# A minibinder for a Methylophaga response regulator

The target is a response regulator transcription factor from unclassified Methylophaga, possibly a single domain of it.

Target sequence: MINVCLVGSDIKKELALLQSQHNITTNALYDSSFEILLEAIAKSKPDVLVISDRTDELSADELCFYVNLRSPHTKTIIITDKPATYEQLKLSAFTCRGFVAYEQRHAIVRAVRVVHDGEAWIPRKLVTDVLDHLAKEEKRQNLIKS

Starting binder: NEEKRVAKELASVVKQIASSEAFRKLFKTKKGRSRFAYFLASLMEDNGASSISEMIEIIEELIEEIKSKKNEVGEELVEILEEILALLKEAQ

The two are predicted to dock like this:
Amino acid sequence: MINVCLVGSDIKKELALLQSQHNITTNALYDSSFEILLEAIAKSKPDVLVISDRTDELSADELCFYVNLRSPHTKTIIITDKPATYEQLKLSAFTCRGFVAYEQRHAIVRAVRVVHDGEAWIPRKLVTDVLDHLAKEEKRQNLIKS
Amino acid sequence: NEEKRVAKELASVVKQIASSEAFRKLFKTKKGRSRFAYFLASLMEDNGASSISEMIEIIEELIEEIKSKKNEVGEELVEILEEILALLKEAQ
Repeated sequence: MINVCLVGSDIKKELALLQSQHNITTNALYDSSFEILLEAIAKSKPDVLVISDRTDELSADELCFYVNLRSPHTKTIIITDKPATYEQLKLSAFTCRGFVAYEQRHAIVRAVRVVHDGEAWIPRKLVTDVLDHLAKEEKRQNLIKS
Repeated sequence: NEEKRVAKELASVVKQIASSEAFRKLFKTKKGRSRFAYFLASLMEDNGASSISEMIEIIEELIEEIKSKKNEVGEELVEILEEILALLKEAQ
């Protein structure tokens, strides 16, 4: 059983797709202040949080930051047309594990299952950015040890 | 224990703010700083009113430590922390 929370103004397609799955429970939070959303997420501690980042009224990056602090086991997927960045992953302490473009929103069920299984749903270029940062850190650590 | 856990969380957040422009951007506005103060107050409510006073002391000590380093990034961080501190004191 996967508990999924959905937030944002344009999530009805994702909600319908996820509700069709008998091993997935959904809770959609609409028209609430940031503080009310965060408290609800912190209390329910969903397995996966899906954030629609279509309007300027809800900052997905800011929500991910606080969700990591209040519910660190929750994995986050952002539906967005903005480029996915290493800094966004870092902001959530890497509990943000997925980025889905709106043109690819039909894939939300698979993305939720993949992320719940401990994997990531992120662009290959972003994977490379993460690997590059890790390689630089490993090189620095090896120079200290040698 | 709750004091040590809270201190760990705060130290982690301060490190993130210092290391990332994205984090610093969150706290450049009064709204962002107010959200963080509210978050800290909410975190402490389950641990009693004395936890807010203890958080204030931790932040004050951290500000003094950062000031001792006297660098430009530290000055910006001190300004952010002092504003958050003022908001926490209002929440008592």

All structures and binding effects described here were predicted by computation, and none was measured in a laboratory.

## Binder helix 3 and the target's acidic patch

Trial 1 combined A22G and R35T, and predicted affinity was far lower than for the starting design. The binder's R35 had lain against target F34 and Y66 while forming salt bridges with target E35 and E62, whereas A22 only grazed target E87. The variant could not be placed reliably. Threonine lacks arginine's reach and charge, but glycine can also weaken a helix, so either swap could have contributed.

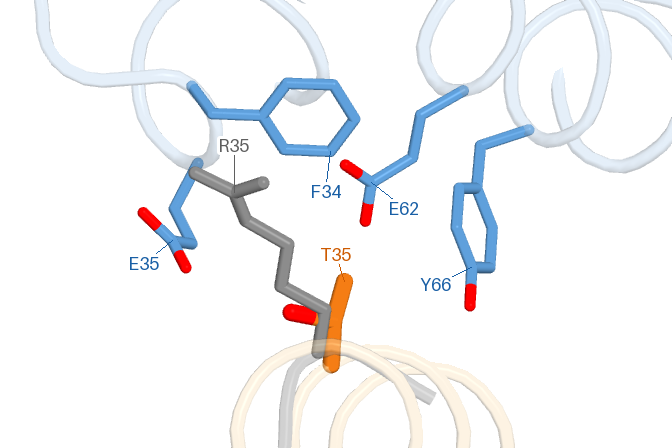
R35T near target F34, E35, E62 and Y66, with the old side chain in gray, the new one in orange and target residues in blue. Here and below, any dashes link polar atoms that lie close in one sampled model; the text follows the consensus of the predictions, so the two can differ.

Trial 2 made L26M, F27L, R35A and Y38I, a set predicted to be strongly deleterious. On binder helix 2, L26 and F27 had both rested on target F65; on helix 3, Y38 had met target E35. No trustworthy complex emerged. Alanine could not have kept R35's salt bridges, though the simultaneous swaps left the cause open.

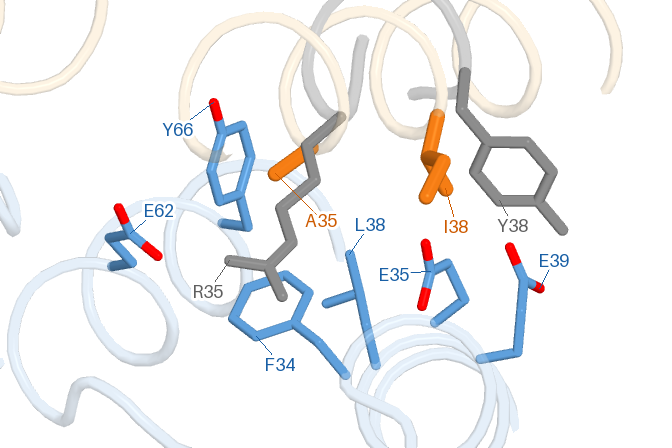
R35A and Y38I beside target F34, E35, L38, E39, E62 and Y66.

Trial 3 tested R35Y alone and gave a much poorer predicted binder. Again the binding mode was uncertain, and this time one swap was responsible. Tyrosine offers a broad surface but no positive charge, suggesting that bulk could not replace arginine beside the target's glutamates. The starting design remained the incumbent.

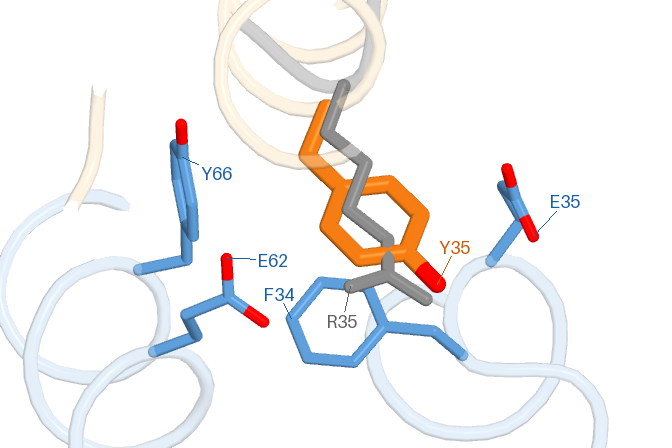
R35Y with target F34, E35, E62 and Y66.

In trial 4, I17V, Y38F, L43Y and L87R were together favored by the calculation. The binder's V17 settled against target F65 and L91, where isoleucine had made no lasting contact, and F38 reached target E39 as well as E35. Binder Y43 only brushed target L69 and R70, and R87 stayed off the interface.

Unchanged residues also found partners: binder S42 hydrogen-bonded to target E39, and binder D46 formed a salt bridge with target R70. These gains apparently outweighed losses, including binder V13's contact with F65 and S20's hydrogen bond to target E87. No swap could be credited individually, and all four entered the new incumbent.

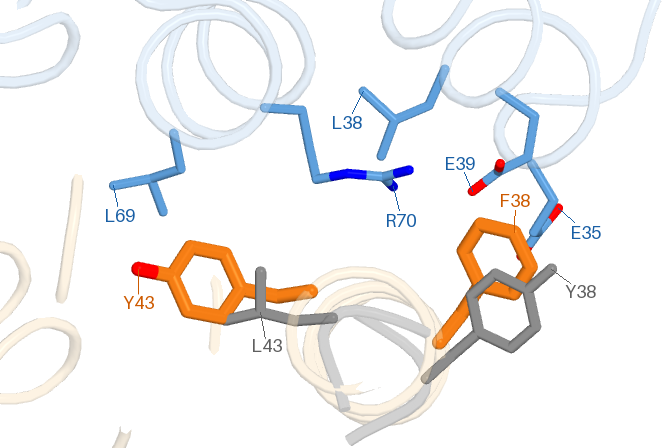
Y38F and L43Y with target E35, L38, E39, L69 and R70.

Trial 5 paired V13I with R35W, and predicted affinity fell sharply. In the incumbent, binder V13 touched target L69, while R35 lay on target F34 and paired with E62. The variant had no dependable placement. Tryptophan, like tyrosine, is an uncharged aromatic, so the result echoed trial 3, although V13I may have played a part.

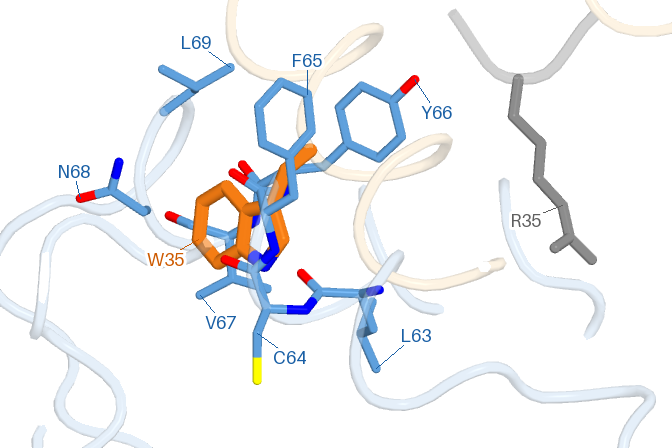
R35W, with the variant overlaid on the earlier design's pose, near target F65, Y66 and L69.

S19M and R35E, in trial 6, were heavily disfavored by the calculation. Binder S19 had only skimmed target K90, so the charge reversal was the likelier cause: a glutamate at position 35 would be expected to repel target E62. The modelled complex was too uncertain to confirm this.

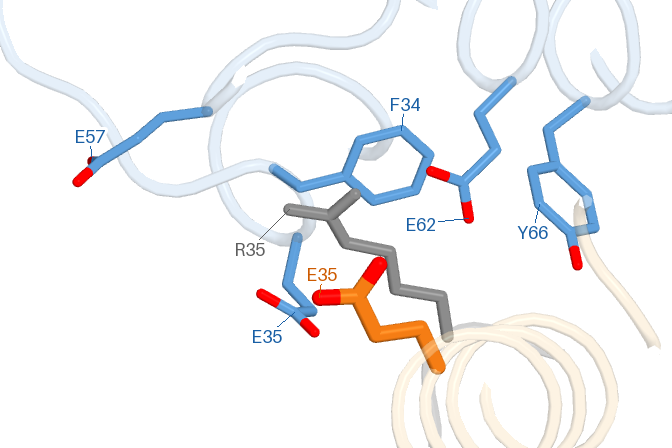
R35E, with the variant overlaid on the earlier design's pose, near target F34, E35, E57, E62 and Y66.

## Around the target's F65

Trial 7 introduced V13Y and L26H and yielded a poorer predicted binder. Binder V13 had touched target L69, and L26 had touched target E62 and F65; neither replacement held a contact. The binder moved, with V17 and F23 leaving F65 while its K69 and N71 reached target A93 and K90, respectively. Larger or more polar side chains may have fitted this largely hydrophobic surface less well.

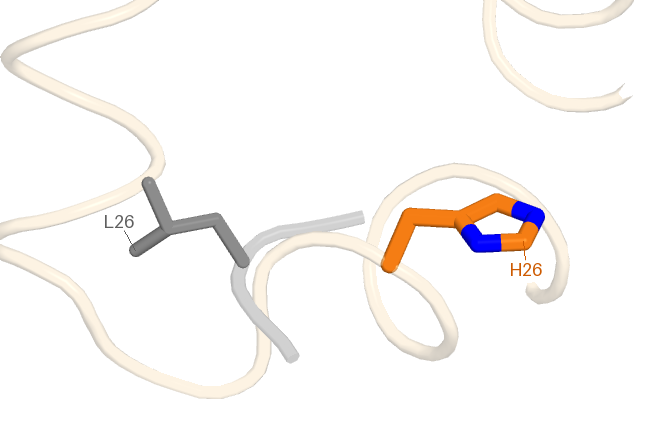
L26H, with the old binder overlaid on the new pose and no target residue close enough to draw.

Trial 8, S19M with F23W, was predicted to be neutral, and the incumbent stayed. Neither new side chain engaged the target, so binder position 23 lost its contact with target F65; V17 also lost target L91. Phenylalanine at 23 therefore seemed dispensable. The tolerance of S19M here also pointed toward R35E as the problem in trial 6.

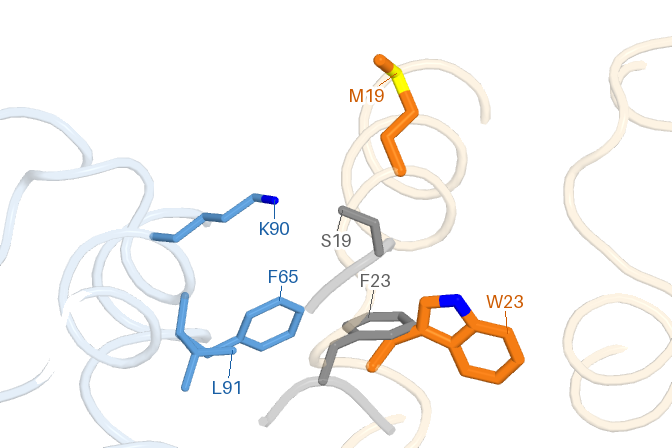
F23W and S19M near target F65, K90 and L91.

With I59V in trial 9, predicted affinity was essentially unchanged, and the swap was not kept. This position on binder helix 4 had no persistent target contact with either residue, so trimming a methyl group had little to act on.

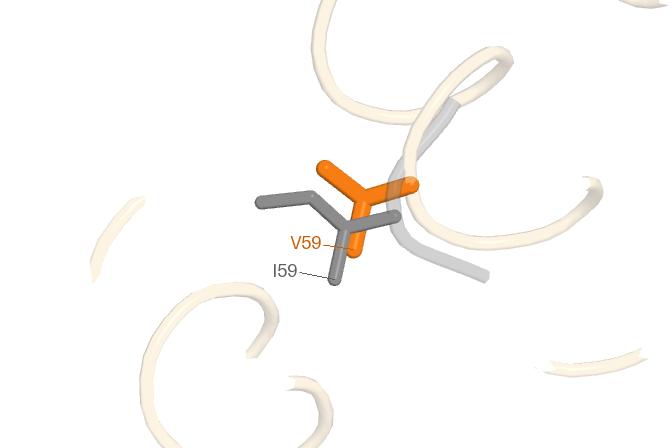
I59V, with no target residue close enough to draw.

Trial 10 brought in Q16K and F23Q, and predicted affinity was higher. On binder helix 1, Q16 had merely grazed target K90, but K16 lay along target F65 and L69 and hydrogen-bonded to N68. Binder Q23 kept the contact with F65 and added a hydrogen bond to the backbone of target L91.

Both side chains have a hydrocarbon stem and a polar tip, which plausibly suited a hydrophobic patch bordered by hydrogen-bonding groups. Binder F38 also gained target L38, while V17 lost L91 and F36 lost a backbone hydrogen bond with target Y66. The pair, whose effects were not separated, joined the incumbent.

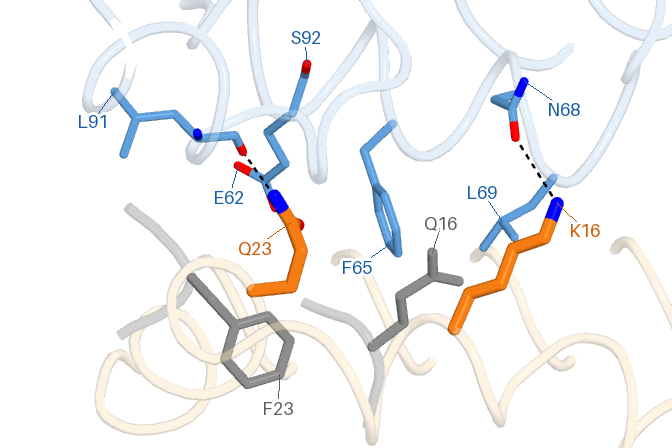
F23Q and Q16K with target E62, F65, N68, L69, L91 and S92.

## Across binder helices 1, 2 and 3

Trial 11 combined V13E, K16I, A22D and R35K, producing a far poorer predicted binder. Binder K35 preserved the contact with target F34 and the salt bridge to E62, though not arginine's hydrogen bond to the backbone of target E57. The binder shifted, and positions 13, 16, 22 and 23 all disengaged. Placing acids where V13 and A22 had met target L69 and L91 was probably costly, so this was no clean test of lysine at 35.

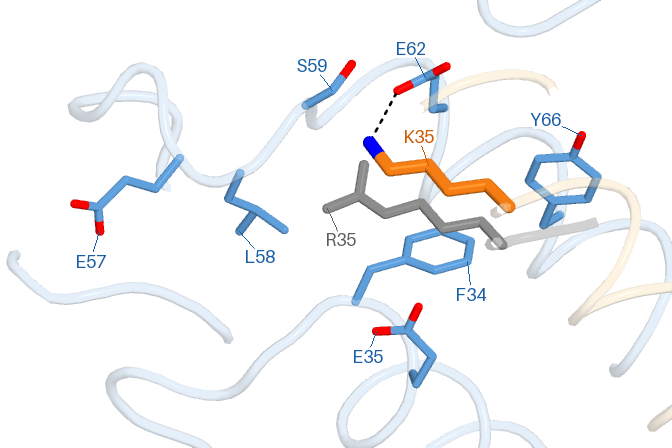
R35K with target F34, E35, E57, S59, E62 and Y66.

A22V and F38L, in trial 12, were predicted to be highly deleterious. Binder F38 had spanned target E35, L38 and E39, but leucine only just reached E35, and V22 lost alanine's contact with target L91. The binder resettled, gaining contacts with target K90 while V13, V17 and Q23 came away. The ring at 38 may have been needed for coverage, or valine may have been too bulky at 22.

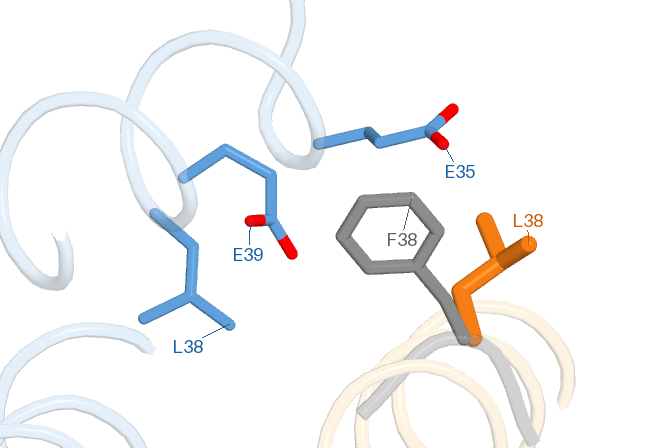
F38L beside target E35, L38 and E39.

For trial 13, K16W with F38K, predicted affinity was much lower. Binder W16 retained none of lysine's contacts with target F65, N68 and L69, and K38 only brushed target E35. In the altered pose, binder L26 and F27 met F65 and R35 paired with E35, but A22 left target L91. Adding positive charge near the glutamates was evidently not enough to offset these losses.

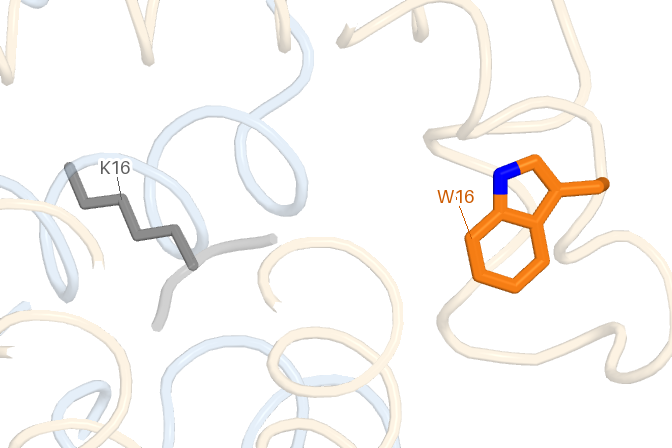
K16W, with the old binder overlaid on the new pose and no target residue close enough to draw.

Trial 14 made K16H, S20M, F27I and R35W, which the calculation strongly disfavored. Binder W35 lay against target F34, S59 and E62 but could form no salt bridge. H16, M20 and I27 held no contacts, and binder V13, V17 and A22 detached as the arrangement changed. Tryptophan could thus occupy this site, but losing the charged tips at both 16 and 35 probably mattered more.

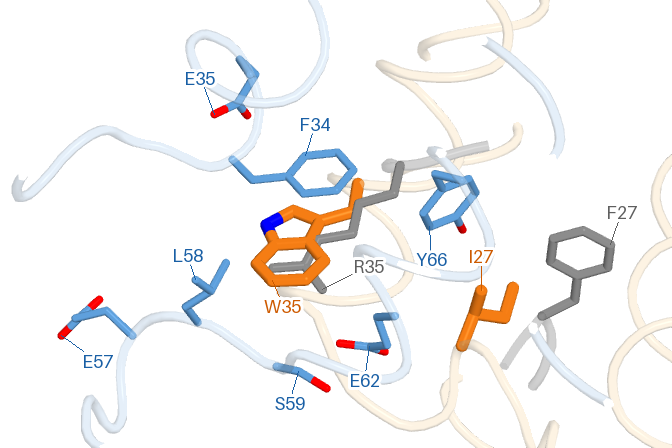
R35W and F27I with target F34, E35, E57, S59, E62 and Y66.

Trial 15 paired S42D with I66L, and the result was a considerably poorer predicted binder. Binder S42 had hydrogen-bonded to target E39; aspartate put a negative charge beside that glutamate, while also forming a salt bridge with target R70. Binder L66, on helix 4, newly touched target L69, but the binder was displaced and V13, V17 and A22 lost their partners. Repulsion from E39 was a plausible cause, though I66L could have contributed.

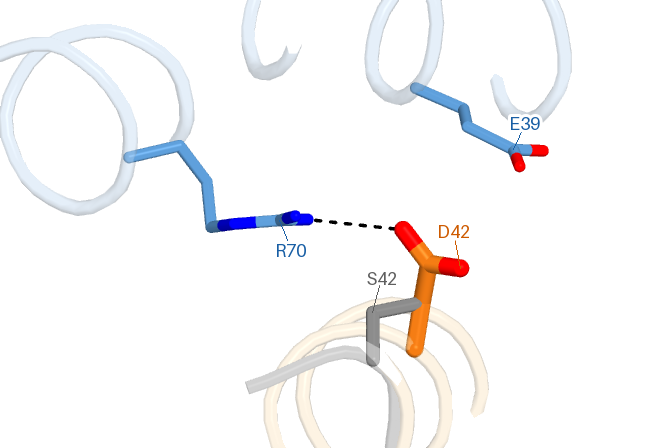
S42D with target E39 and R70.

The swaps of trial 16, K16L, R35Y, F36Y and S42N, lowered predicted affinity greatly. No reliable complex was obtained. The binder had given up K16's hydrogen-bonding tip and R35's charge, and had changed its partners for target Y66 and E39. R35Y alone had produced a similar outcome in trial 3, so the others could not be judged.

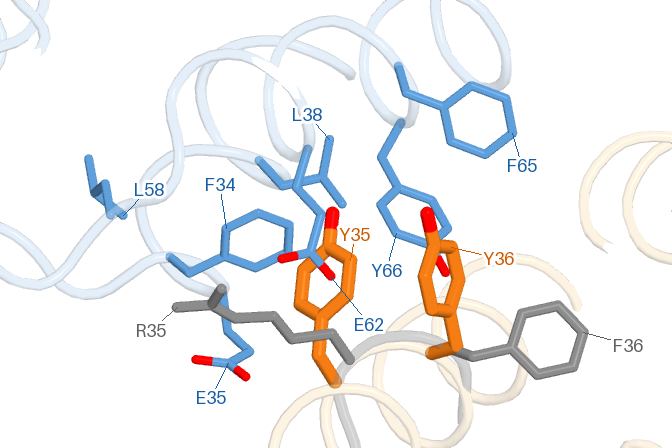
R35Y and F36Y, with the variant overlaid on the earlier design's pose, near target F34, E35, E62, F65 and Y66.

Trial 17 applied Q23E, R35I, F38Y and F39A and was predicted to be severely deleterious. Its placement was also unresolved. Besides removing the binder's R35 salt bridge, it stripped away the F39 ring that had covered target Y66, L69 and R70. Either loss could have mattered, and the trial 10 design remained the incumbent.

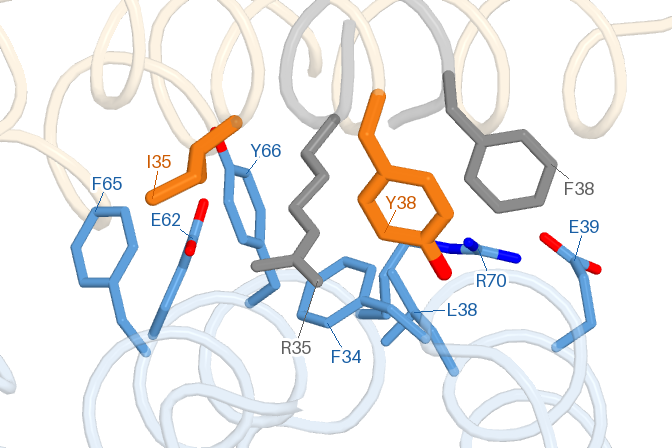
F38Y and R35I, with the variant overlaid on the earlier design's pose, near target F34, L38, E39, E62, Y66 and R70.

## Binder helix 2 and the preceding loop

Trial 18 tested F27L alone, which was predicted to be beneficial and became part of the incumbent. Binder F27 had only glanced off target Y66, and leucine made no sustained contact, so the contacts did not explain the gain. The same swap had appeared in trial 2, where its companions or the different background may have masked it.

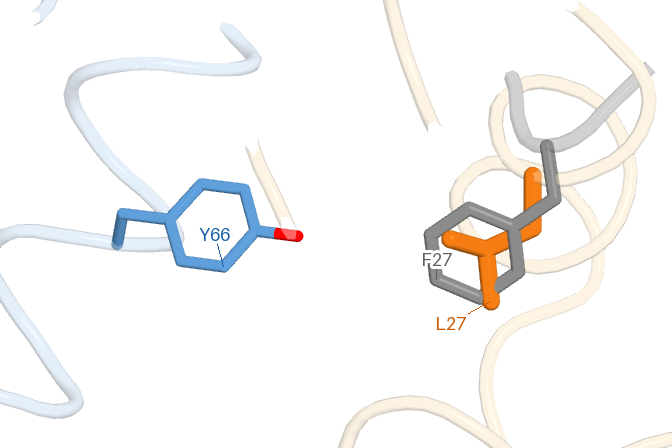
F27L near target Y66.

In trial 19, S20N was disfavored by the calculation. Serine in this binder loop had lightly touched target K90 and A93. Asparagine hydrogen-bonded to the K90 backbone and rested on A93, and binder R35 added contact with target E62. These additions did not account for the decline, a reminder that more contacts need not mean higher predicted affinity.

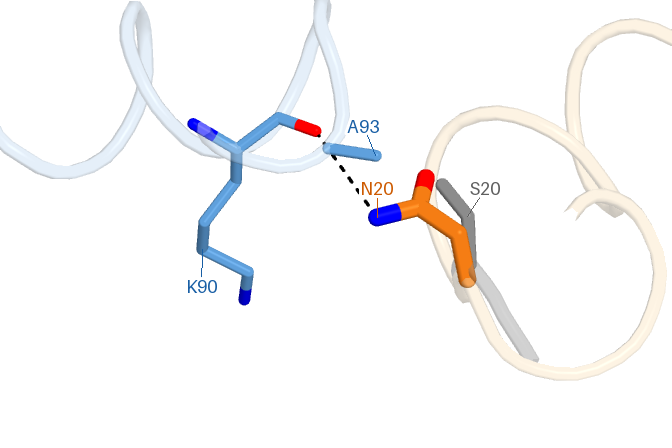
S20N with target K90 and A93.

## The whole interface

The best design was that of trial 18, carrying Q16K, I17V, F23Q, F27L, Y38F, L43Y and L87R. It was a far better predicted binder than the start, with a confidently modelled interface.

Final binder: NEEKRVAKELASVVKKVASSEAQRKLLKTKKGRSRFAFFLASYMEDNGASSISEMIEIIEELIEEIKSKKNEVGEELVEILEEILARLKEAQ

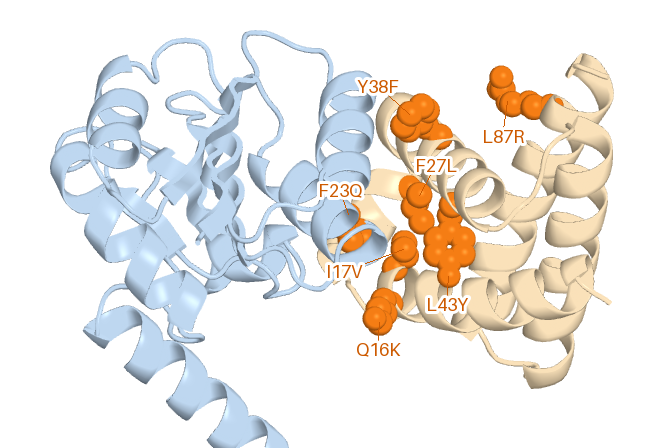
The final complex, with the target in pale blue, the binder in pale orange and side chains that differ from the start as orange spheres.

## What this target wants

The predictions most clearly favor arginine at binder position 35, lying on target F34, pairing with E62 and hydrogen-bonding to S59. Every variant that replaced it fared far worse, although only R35Y was tested alone. Further along helix 3, they favor phenylalanine at 38 against target E35, L38 and E39, and at 39 against Y66, L69 and R70. A small neutral hydrogen-bond donor at 42 suits target E39, and aspartate at 46 complements R70.

For the target's hydrophobic F65, L69 and L91, the predictions favor compact nonpolar residues at binder positions 13, 17 and 22, alongside the longer, polar-tipped K16 and Q23. At the margins, binder E21 pairs with target K90 and L26 rests against target E62. Leucine is preferred to phenylalanine at 27, and serine to asparagine at 20, for reasons the contacts leave unclear.

On the less certain evidence of combined swaps, the predictions argue against acids at binder positions 13, 22, 35 and 42, bulky rings at 13 and 16, histidine at 26, and removing the aromatic rings at 38 and 39.